# Fitting a nanobody to a DUF4258 domain

The DUF4258 domain-containing protein from a Spirochaetia bacterium posed a problem of mixed chemistry. Its binding site combined hydrophobic strand residues with helices and loops bearing both kinds of charge, so a binder had to cover nonpolar surface without stranding polar groups. All structures and binding outcomes here were computer predictions, not measurements.

Target sequence: MHGYILSNHCKEMLVERNIKGNWVEETVTDPQKKENQEDDTVHYFKRISEYENRVLHVVVNSYKSPKIIVTAFFDRKAGRSL

Starting nanobody: QVQLQESGGGLVQAGSSLRLACAATGSTSGIDIMGWYRQAPGKQRGMVAIITRYGYPLYADSVKGRFTISRDNAKNTVYLQMNSLKPEDTATYYCHAFSPGDEDTGEGPATYWGQGTQVTVSS

Modelled complex:
């Protein structure tokens, strides 16, 4: 994925949380919502139709280039509003 | 809610070492990422180092090789060992935490900041 590296922590989270790697890629490259944060991160949100239309929340640290995908999780709060 | 309390700042000579600590209290079981940011006068707050609950660190290029971040999950405490300090390391150092939240309490994702601890490095 151009411009991004999947961190070792995020790889662990994908296993722990049963998140497919292509869901993370789609969320970062074609998000439904994107928020800049004051901690050098950008947060990406996308509903995942293959997984009950739940919202995947991906956190990317943009301090470095290439950017680092730090963690990912299904966000129940965002699911109520997205 | 999470509260973050920094300690270990001070005034030191260039070349010296300091060790910062940040203790997290409150709803700490979900904290995924902890770390340190710093802000010098007239500058934006910037990342120094972060560490995940699996122990994977990430460093700013300016501190790599001199600073070491570590985390004690049992104590909910993150440490920053700062060696070979330089005047350009002078800043207020802020503890940072990110939690994806807790389904049991209904808490959503949140970012937390400490009050800051001053580090001053004289030449």
């Amino acid at each position: 994925m151009h411009g991004y590296i999947l961190s070792n922590h995020c790889k662990e989270m994908l296993v722990e949380r049963n998140i497919k790697g292509n869901w993370v890629e789609e969320t970062v490259t074609d998000p439904q919502k994107k928020e800049n944060q004051e901690d050098d991160t950008v947060h990406y949100f996308k509903r995942i139709s293959e997984y009950e239309n739940r919202v995947l929340h991906v956190v990317v640290n943009s301090y470095k280039s290439p950017k680092i995908i730090v963690t990912a999780f299904f966000d129940r709060k965002a699911g109520r509003s997205l | 809610q999470v509260q973050l309390q920094e300690s270990g700042g001070g005034l030191v000579q260039a070349g010296s070492s300091l060790r910062l600590a940040c203790a997290a209290t409150g709803s700490t079981s979900g904290i995924d990422i902890m770390g340190w940011y710093r802000q010098a006068p007239g500058k934006q707050r910037g990342m120094v180092a972060i560490i995940t609950r699996y122990g994977y660190p990430l460093y700013a290029d300016s501190v790599k090789g001199r600073f070491t971040i570590s985390r004690d999950n049992a104590k909910n405490t993150v440490y920053l060992q700062m060696n070979s300090l330089k005047p350009e390391d002078t800043a207020t150092y802020y503890c940072h935490a990110f939690s994806p939240g807790d389904e049991d309490t209904g808490e959503g994702p949140a970012t937390y900041w400490g009050q800051g601890t001053q580090v001053t490095v004289s030449s």

Numbering ran sequentially along each chain, not by an antibody scheme. Every substitution was in the nanobody.

## Round 1: proline 109 to glutamate

Pro109, in CDR3, rested against the target's His57, Phe73 and Asp75. The substitution was flagged as probably binding far more loosely than the starting design. No reliable binding arrangement emerged. A carboxylate near Asp75 may have been repelled, and proline's backbone restraint was gone.

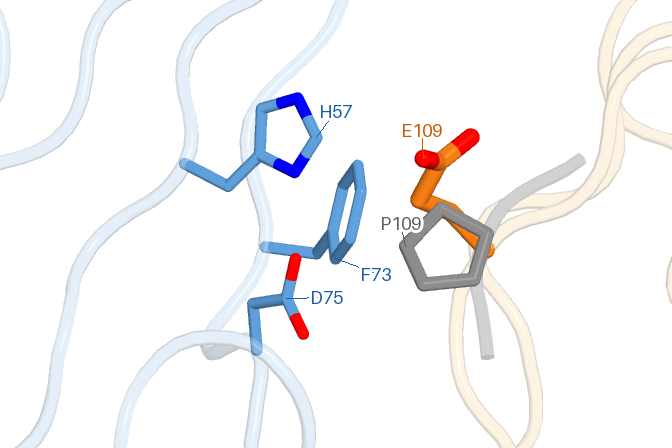
Proline 109 to glutamate near target His57, Phe73 and Asp75, with the old side chain gray, the new one orange and target residues blue. Each close-up shows one of several predicted models, with close polar atoms joined by dashes; the discussion ignores those that don't recur across predictions.

## Round 2: histidine 96 to tyrosine, phenylalanine 98 to leucine

In CDR3, His96 hydrogen-bonded to the target's Asp39, while Phe98 lay on its His43, Val59 and Phe73. The predicted binding outlook was strongly negative. The complex could not be modelled with confidence, and either change could have been responsible.

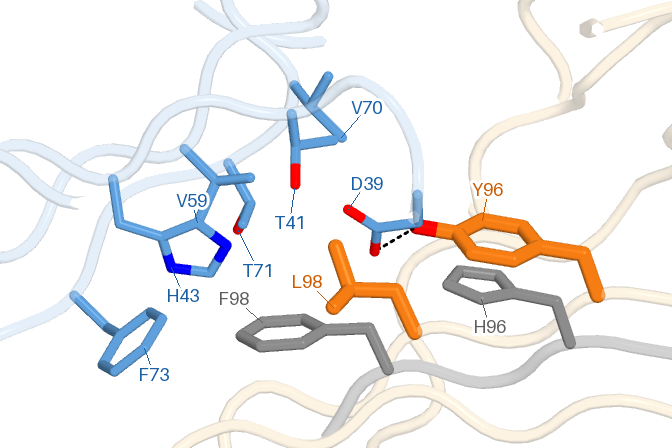
Histidine 96 to tyrosine and phenylalanine 98 to leucine, near target Asp39, His43, Val59 and Phe73.

## Round 3: proline 109 to threonine

This round again replaced the ring touching target His57, Phe73 and Asp75. The takeaway was that predicted binding deteriorated. Thr109 reached only Phe73, suggesting that even a small, uncharged residue could not reproduce proline's fit.

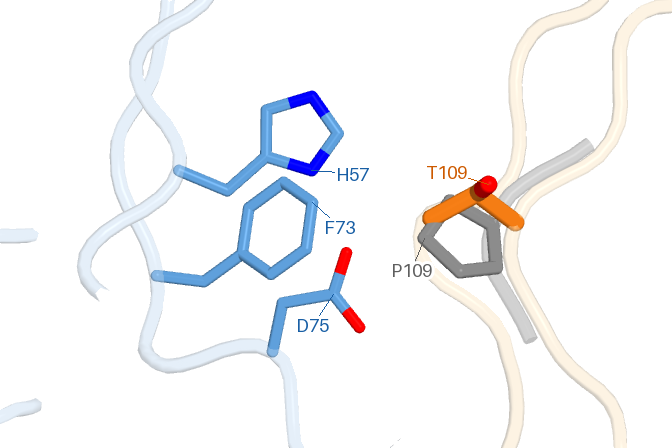
Proline 109 to threonine, beside target His57, Phe73 and Asp75.

## Round 4: tyrosine 56 to histidine, phenylalanine 98 to leucine

Tyr56, in CDR2, touched the target's Asn8 and His9 and hydrogen-bonded to its Glu12. Phe98 covered target His43, Val59 and Phe73. The pair was flagged as probably looser than the starting design. His56 retained only His9, and Leu98 only Val59, so thinner packing at either position could have explained the loss.

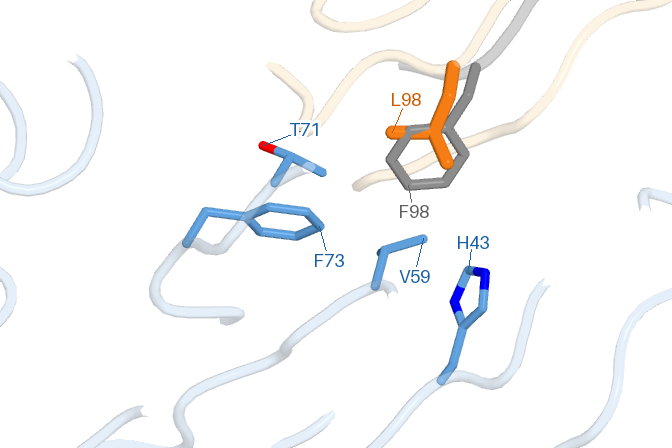
Phenylalanine 98 to leucine, among target His43, Val59, Thr71 and Phe73.

## Round 5: isoleucine 50 to glutamine, leucine 58 to glutamate

In CDR2, Ile50 grazed the target's Asn61, and Leu58 leaned on its Asn61, Lys64 and Ile68. The predicted outlook for binding was negative. Gln50 remained peripheral, while Glu58 traded packing for a salt bridge to target Lys64. The nanobody's Met47, Ala60 and His96 also lost contacts. An exposed ion pair probably could not repay these losses.

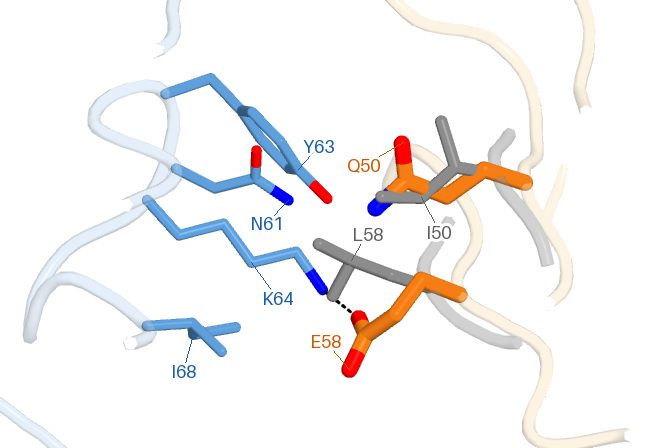
Isoleucine 50 to glutamine and leucine 58 to glutamate, near target Asn61, Lys64 and Ile68.

## Round 6: aspartate 32 to asparagine

Asp32, in CDR1, hydrogen-bonded to the target's Thr71. Here the takeaway was a steep fall in predicted binding, with no dependable placement of the nanobody. Asparagine is nearly the same size, so the negative charge probably mattered, perhaps because target Arg17 lay nearby.

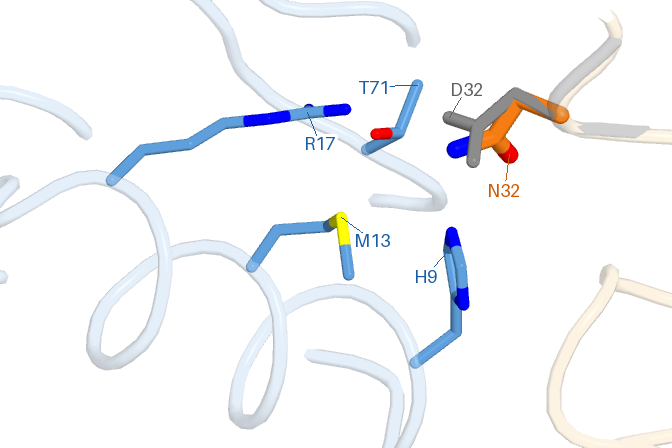
Aspartate 32 to asparagine, laid onto the earlier design's pose near target Arg17 and Thr71.

## Round 7: phenylalanine 98 to tryptophan, proline 109 to leucine

Phe98 and Pro109 both met the target's Phe73, the former also touching His43 and Val59, the latter His57 and Asp75. This combination was flagged as probably much looser than the starting design. The modelled arrangement was too uncertain to read. Enlarging both residues may have crowded the surface around Phe73.

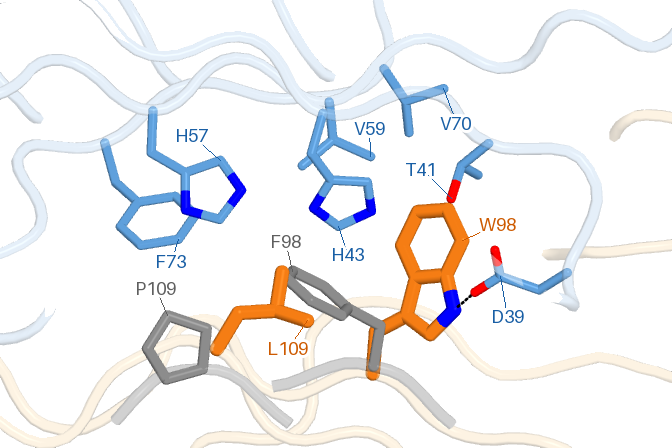
Phenylalanine 98 to tryptophan and proline 109 to leucine, near target His43, His57, Val59 and Phe73.

## Round 8: tyrosine 56 to leucine

Tyr56 lay against target Asn8 and His9, its hydroxyl bonded to Glu12. The predicted outlook was strongly positive, and this became the best design so far.

Leu56 settled against target Ser7 and His9. Elsewhere, the nanobody's Asp32, Ile50 and Thr52 gained packing on Thr71, Asn61 and Val70, respectively, while Thr52 left His9 and Tyr54 left Glu12. A compact hydrophobic residue apparently let the binder sit closer to the strands, outweighing the lost hydrogen bonds.

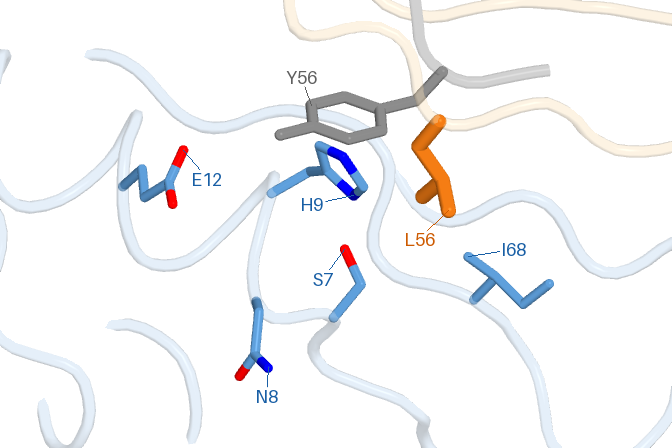
Tyrosine 56 to leucine, near target Ser7, Asn8, His9 and Glu12.

## Round 9: isoleucine 33 to valine, tyrosine 54 to phenylalanine

Ile33, in CDR1, touched the target's Val70. Tyr54, in CDR2, rested on its Met13 and hydrogen-bonded to Glu16. The takeaway was that predicted binding held steady against the best design so far, and neither substitution was kept. Val33 still reached Val70, and Phe54 covered His9 and Met13. The hydroxyl seemed dispensable, although opposing effects could have cancelled.

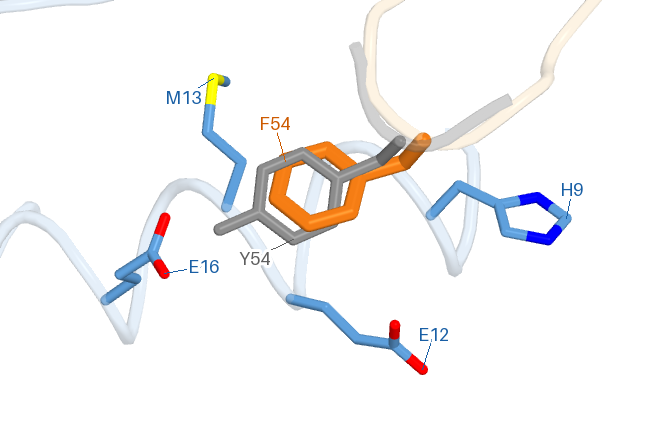
Tyrosine 54 to phenylalanine, beside target His9, Met13 and Glu16.

## Round 10: glycine 55 to leucine, proline 100 to lysine

Gly55, in CDR2, had no lasting target contact, and Pro100, in CDR3, touched the target's Phe73. The pair was flagged as probably tighter than the best design so far, and both were carried forward.

Leu55 made no consistent contact either. Lys100 lay along target Arg17 and Phe73, and Pro109 gained contact with target Lys77. Lysine's long hydrocarbon stem may have added packing despite the like charge of Arg17, but an indirect effect of Leu55 remained possible.

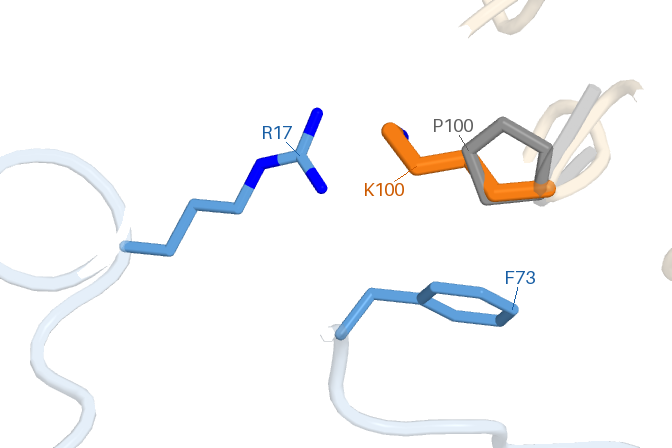
Proline 100 to lysine, near target Arg17 and Phe73.

## Round 11: tyrosine 54 to serine, glycine 108 to arginine

Tyr54 now spanned target His9, Glu12, Met13 and Glu16, still hydrogen-bonding to the last. Gly108, in CDR3, brushed the target's Lys77. The predicted outlook was strongly negative relative to the best design so far. Ser54 kept only His9, Arg108 pressed against Lys77, and Pro109 lost target His57. Both an uncovered helix and adjacent positive charges were plausible causes.

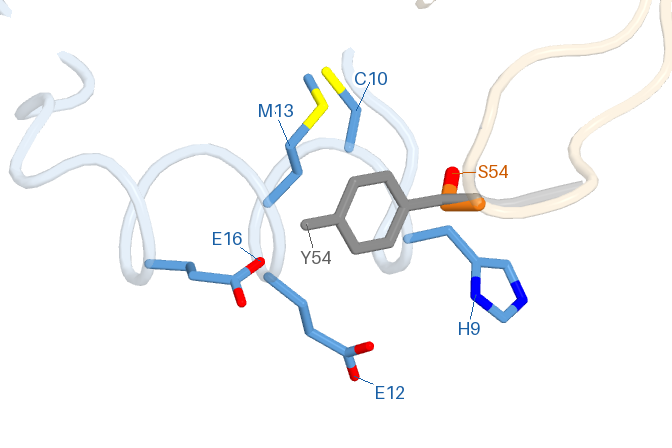
Tyrosine 54 to serine, near target His9, Glu12, Met13 and Glu16.

## Round 12: leucine 58 to isoleucine, glycine 106 to aspartate

Leu58 now touched target Asn61 and Ile68, and the backbone of Gly106, in CDR3, hydrogen-bonded to target Lys77. The takeaway was improved predicted binding, and both substitutions entered the best design so far.

Ile58 added contact with target Lys64, to which the nanobody's Tyr59 regained a backbone hydrogen bond. Asp106 kept its own backbone bond and formed salt bridges with Arg76 and Lys77. Charge complementarity and better packing could each have contributed.

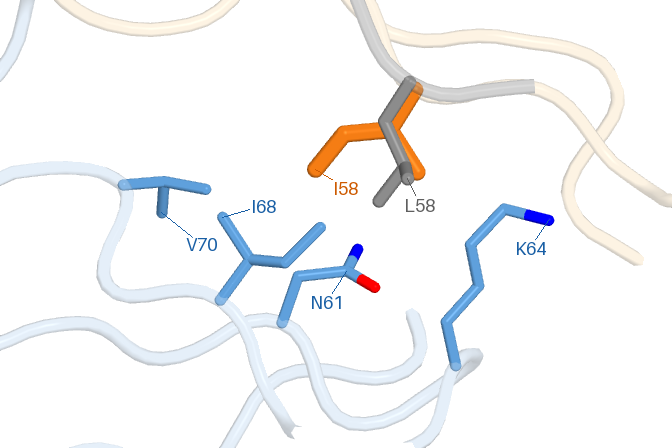
Leucine 58 to isoleucine, beside target Asn61, Lys64 and Ile68.

## Round 13: phenylalanine 98 to serine

Phe98 now sat among target His43, Val59, Thr71 and Phe73. The substitution was flagged as probably far looser than the best design so far. Ser98 held no stable contact and presumably left a gap, which a new salt bridge from Asp106 to target Arg80 did not offset.

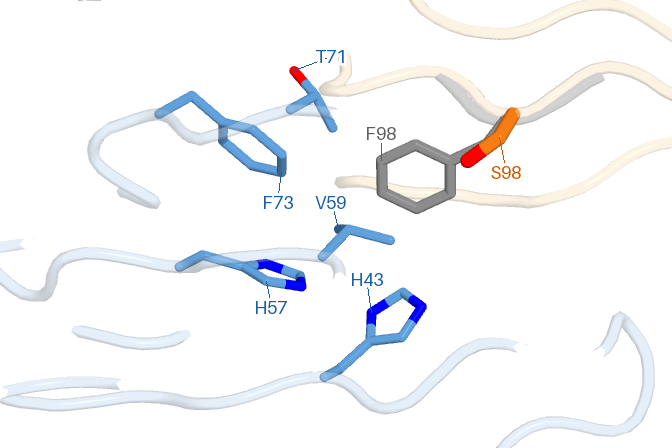
Phenylalanine 98 to serine, among target His43, Val59, Thr71 and Phe73.

## Round 14: leucine 56 to asparagine, phenylalanine 98 to alanine

Leu56 touched target Ser7 and His9, while Phe98 filled the patch around target Val59 and Phe73. The predicted outlook was much poorer than for the best design so far. No credible complex resulted, possibly because hydrophobic bulk was removed from both places at once.

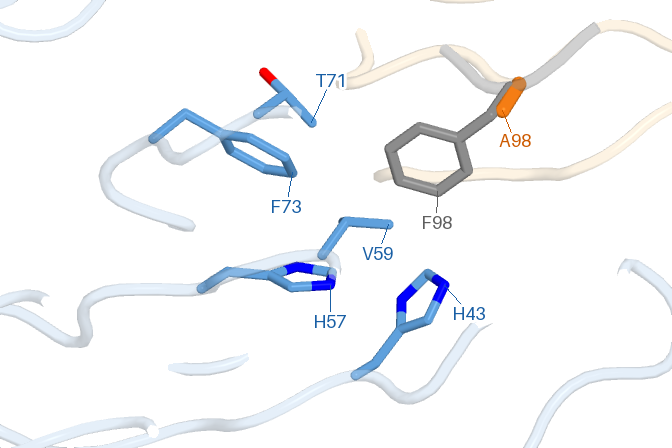
Phenylalanine 98 to alanine, among target His43, Val59, Thr71 and Phe73.

## Round 15: phenylalanine 98 to leucine

Leucine was now tried alone in place of the ring contacting target His43, Val59, Thr71 and Phe73. The takeaway was a large drop in predicted binding from the best design so far. Leu98 reached only Val59. Asp106 gained a salt bridge to target Arg80, but Tyr54 lost packing on Glu16 and Leu56 on Ser7. Hydrophobicity apparently could not replace a flat aromatic face.

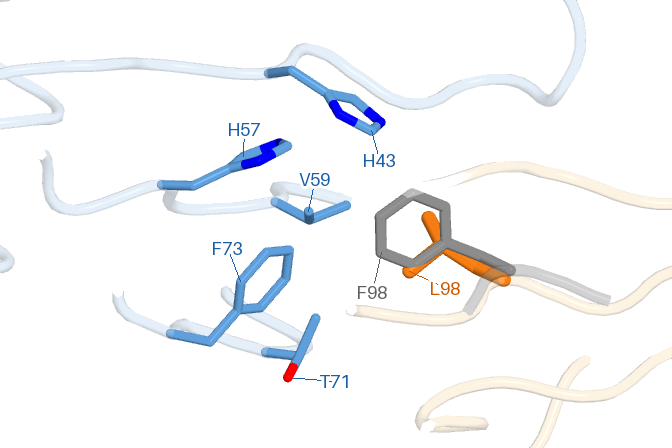
Phenylalanine 98 to leucine, among target His43, Val59, Thr71 and Phe73.

## Round 16: isoleucine 33 to asparagine

Ile33 rested on the target's Val70. The change was flagged as probably much looser than the best design so far. Asn33 still touched Val70, although the nanobody's Thr52 no longer did. Since valine had seemed tolerable, the likely cost was burying a polar amide against a nonpolar residue.

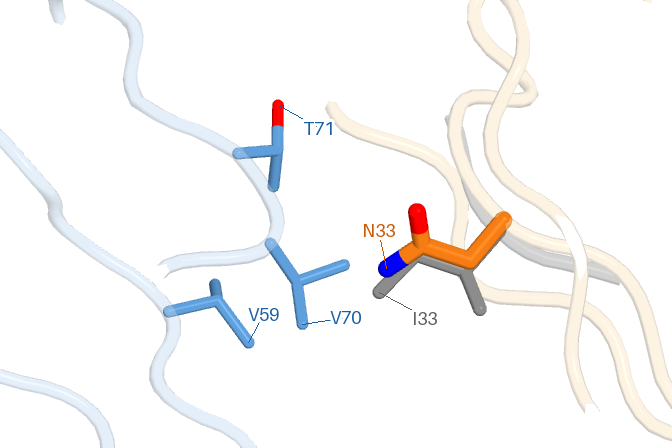
Isoleucine 33 to asparagine, near target Val59, Val70 and Thr71.

## Round 17: phenylalanine 98 to proline, glutamate 107 to valine

Phe98 covered target His43, Val59, Thr71 and Phe73, while Glu107, in CDR3, skimmed target Arg76 and Lys77. The predicted outlook was strongly negative against the best design so far. Pro98 only grazed target Asp39, Val107 had no persistent contact, and Tyr54 and Leu56 again lost packing. Losing the aromatic ring was probably enough, though removing an acid near basic residues may have added to the cost.

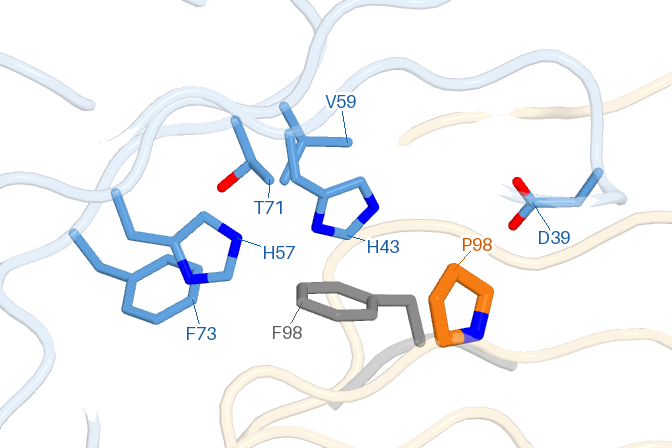
Phenylalanine 98 to proline, near target Asp39, His43, Val59 and Phe73.

## The resulting design

The best design overall came from round 12 and carried Leu55, Leu56, Ile58, Lys100 and Asp106. It was predicted to bind far better than the start, with a confidently modelled interface.

Final nanobody: QVQLQESGGGLVQAGSSLRLACAATGSTSGIDIMGWYRQAPGKQRGMVAIITRYLLPIYADSVKGRFTISRDNAKNTVYLQMNSLKPEDTATYYCHAFSKGDEDTDEGPATYWGQGTQVTVSS

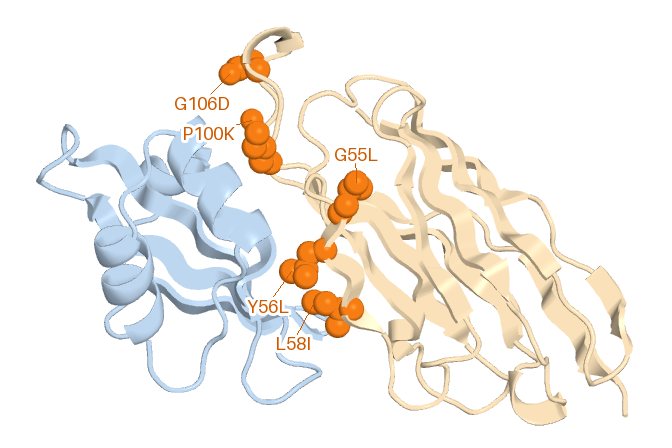
The whole final complex, with the target pale blue, the binder pale orange and side chains that differ from the start as orange spheres.

## What this target wanted

The predictions favored phenylalanine at binder position 98 and proline at 109, both meeting the strand surface around target Phe73. Every variant that replaced either fared worse. They also favored an acid at 32, near target Thr71 and Arg17, and a branched hydrophobic residue at 33, against Val70.

In CDR2, the clearest gain came from leucine at 56, against target Ser7 and His9. Paired substitutions suggested an aromatic ring at 54, over Met13, and a branched hydrophobic residue at 58, beside Ile68. They also supported lysine at 100 and aspartate at 106, the latter facing target Arg76 and Lys77. The binder's Tyr37, His96 and Trp113 stayed gathered around target Asp39, though none was tested alone.

The predictions argued against shrinking residue 98, neutralizing residue 32, or making residues 33 and 109 polar. More tentatively, they disfavored trading packing at 58 for a salt bridge or placing a positive charge beside target Lys77.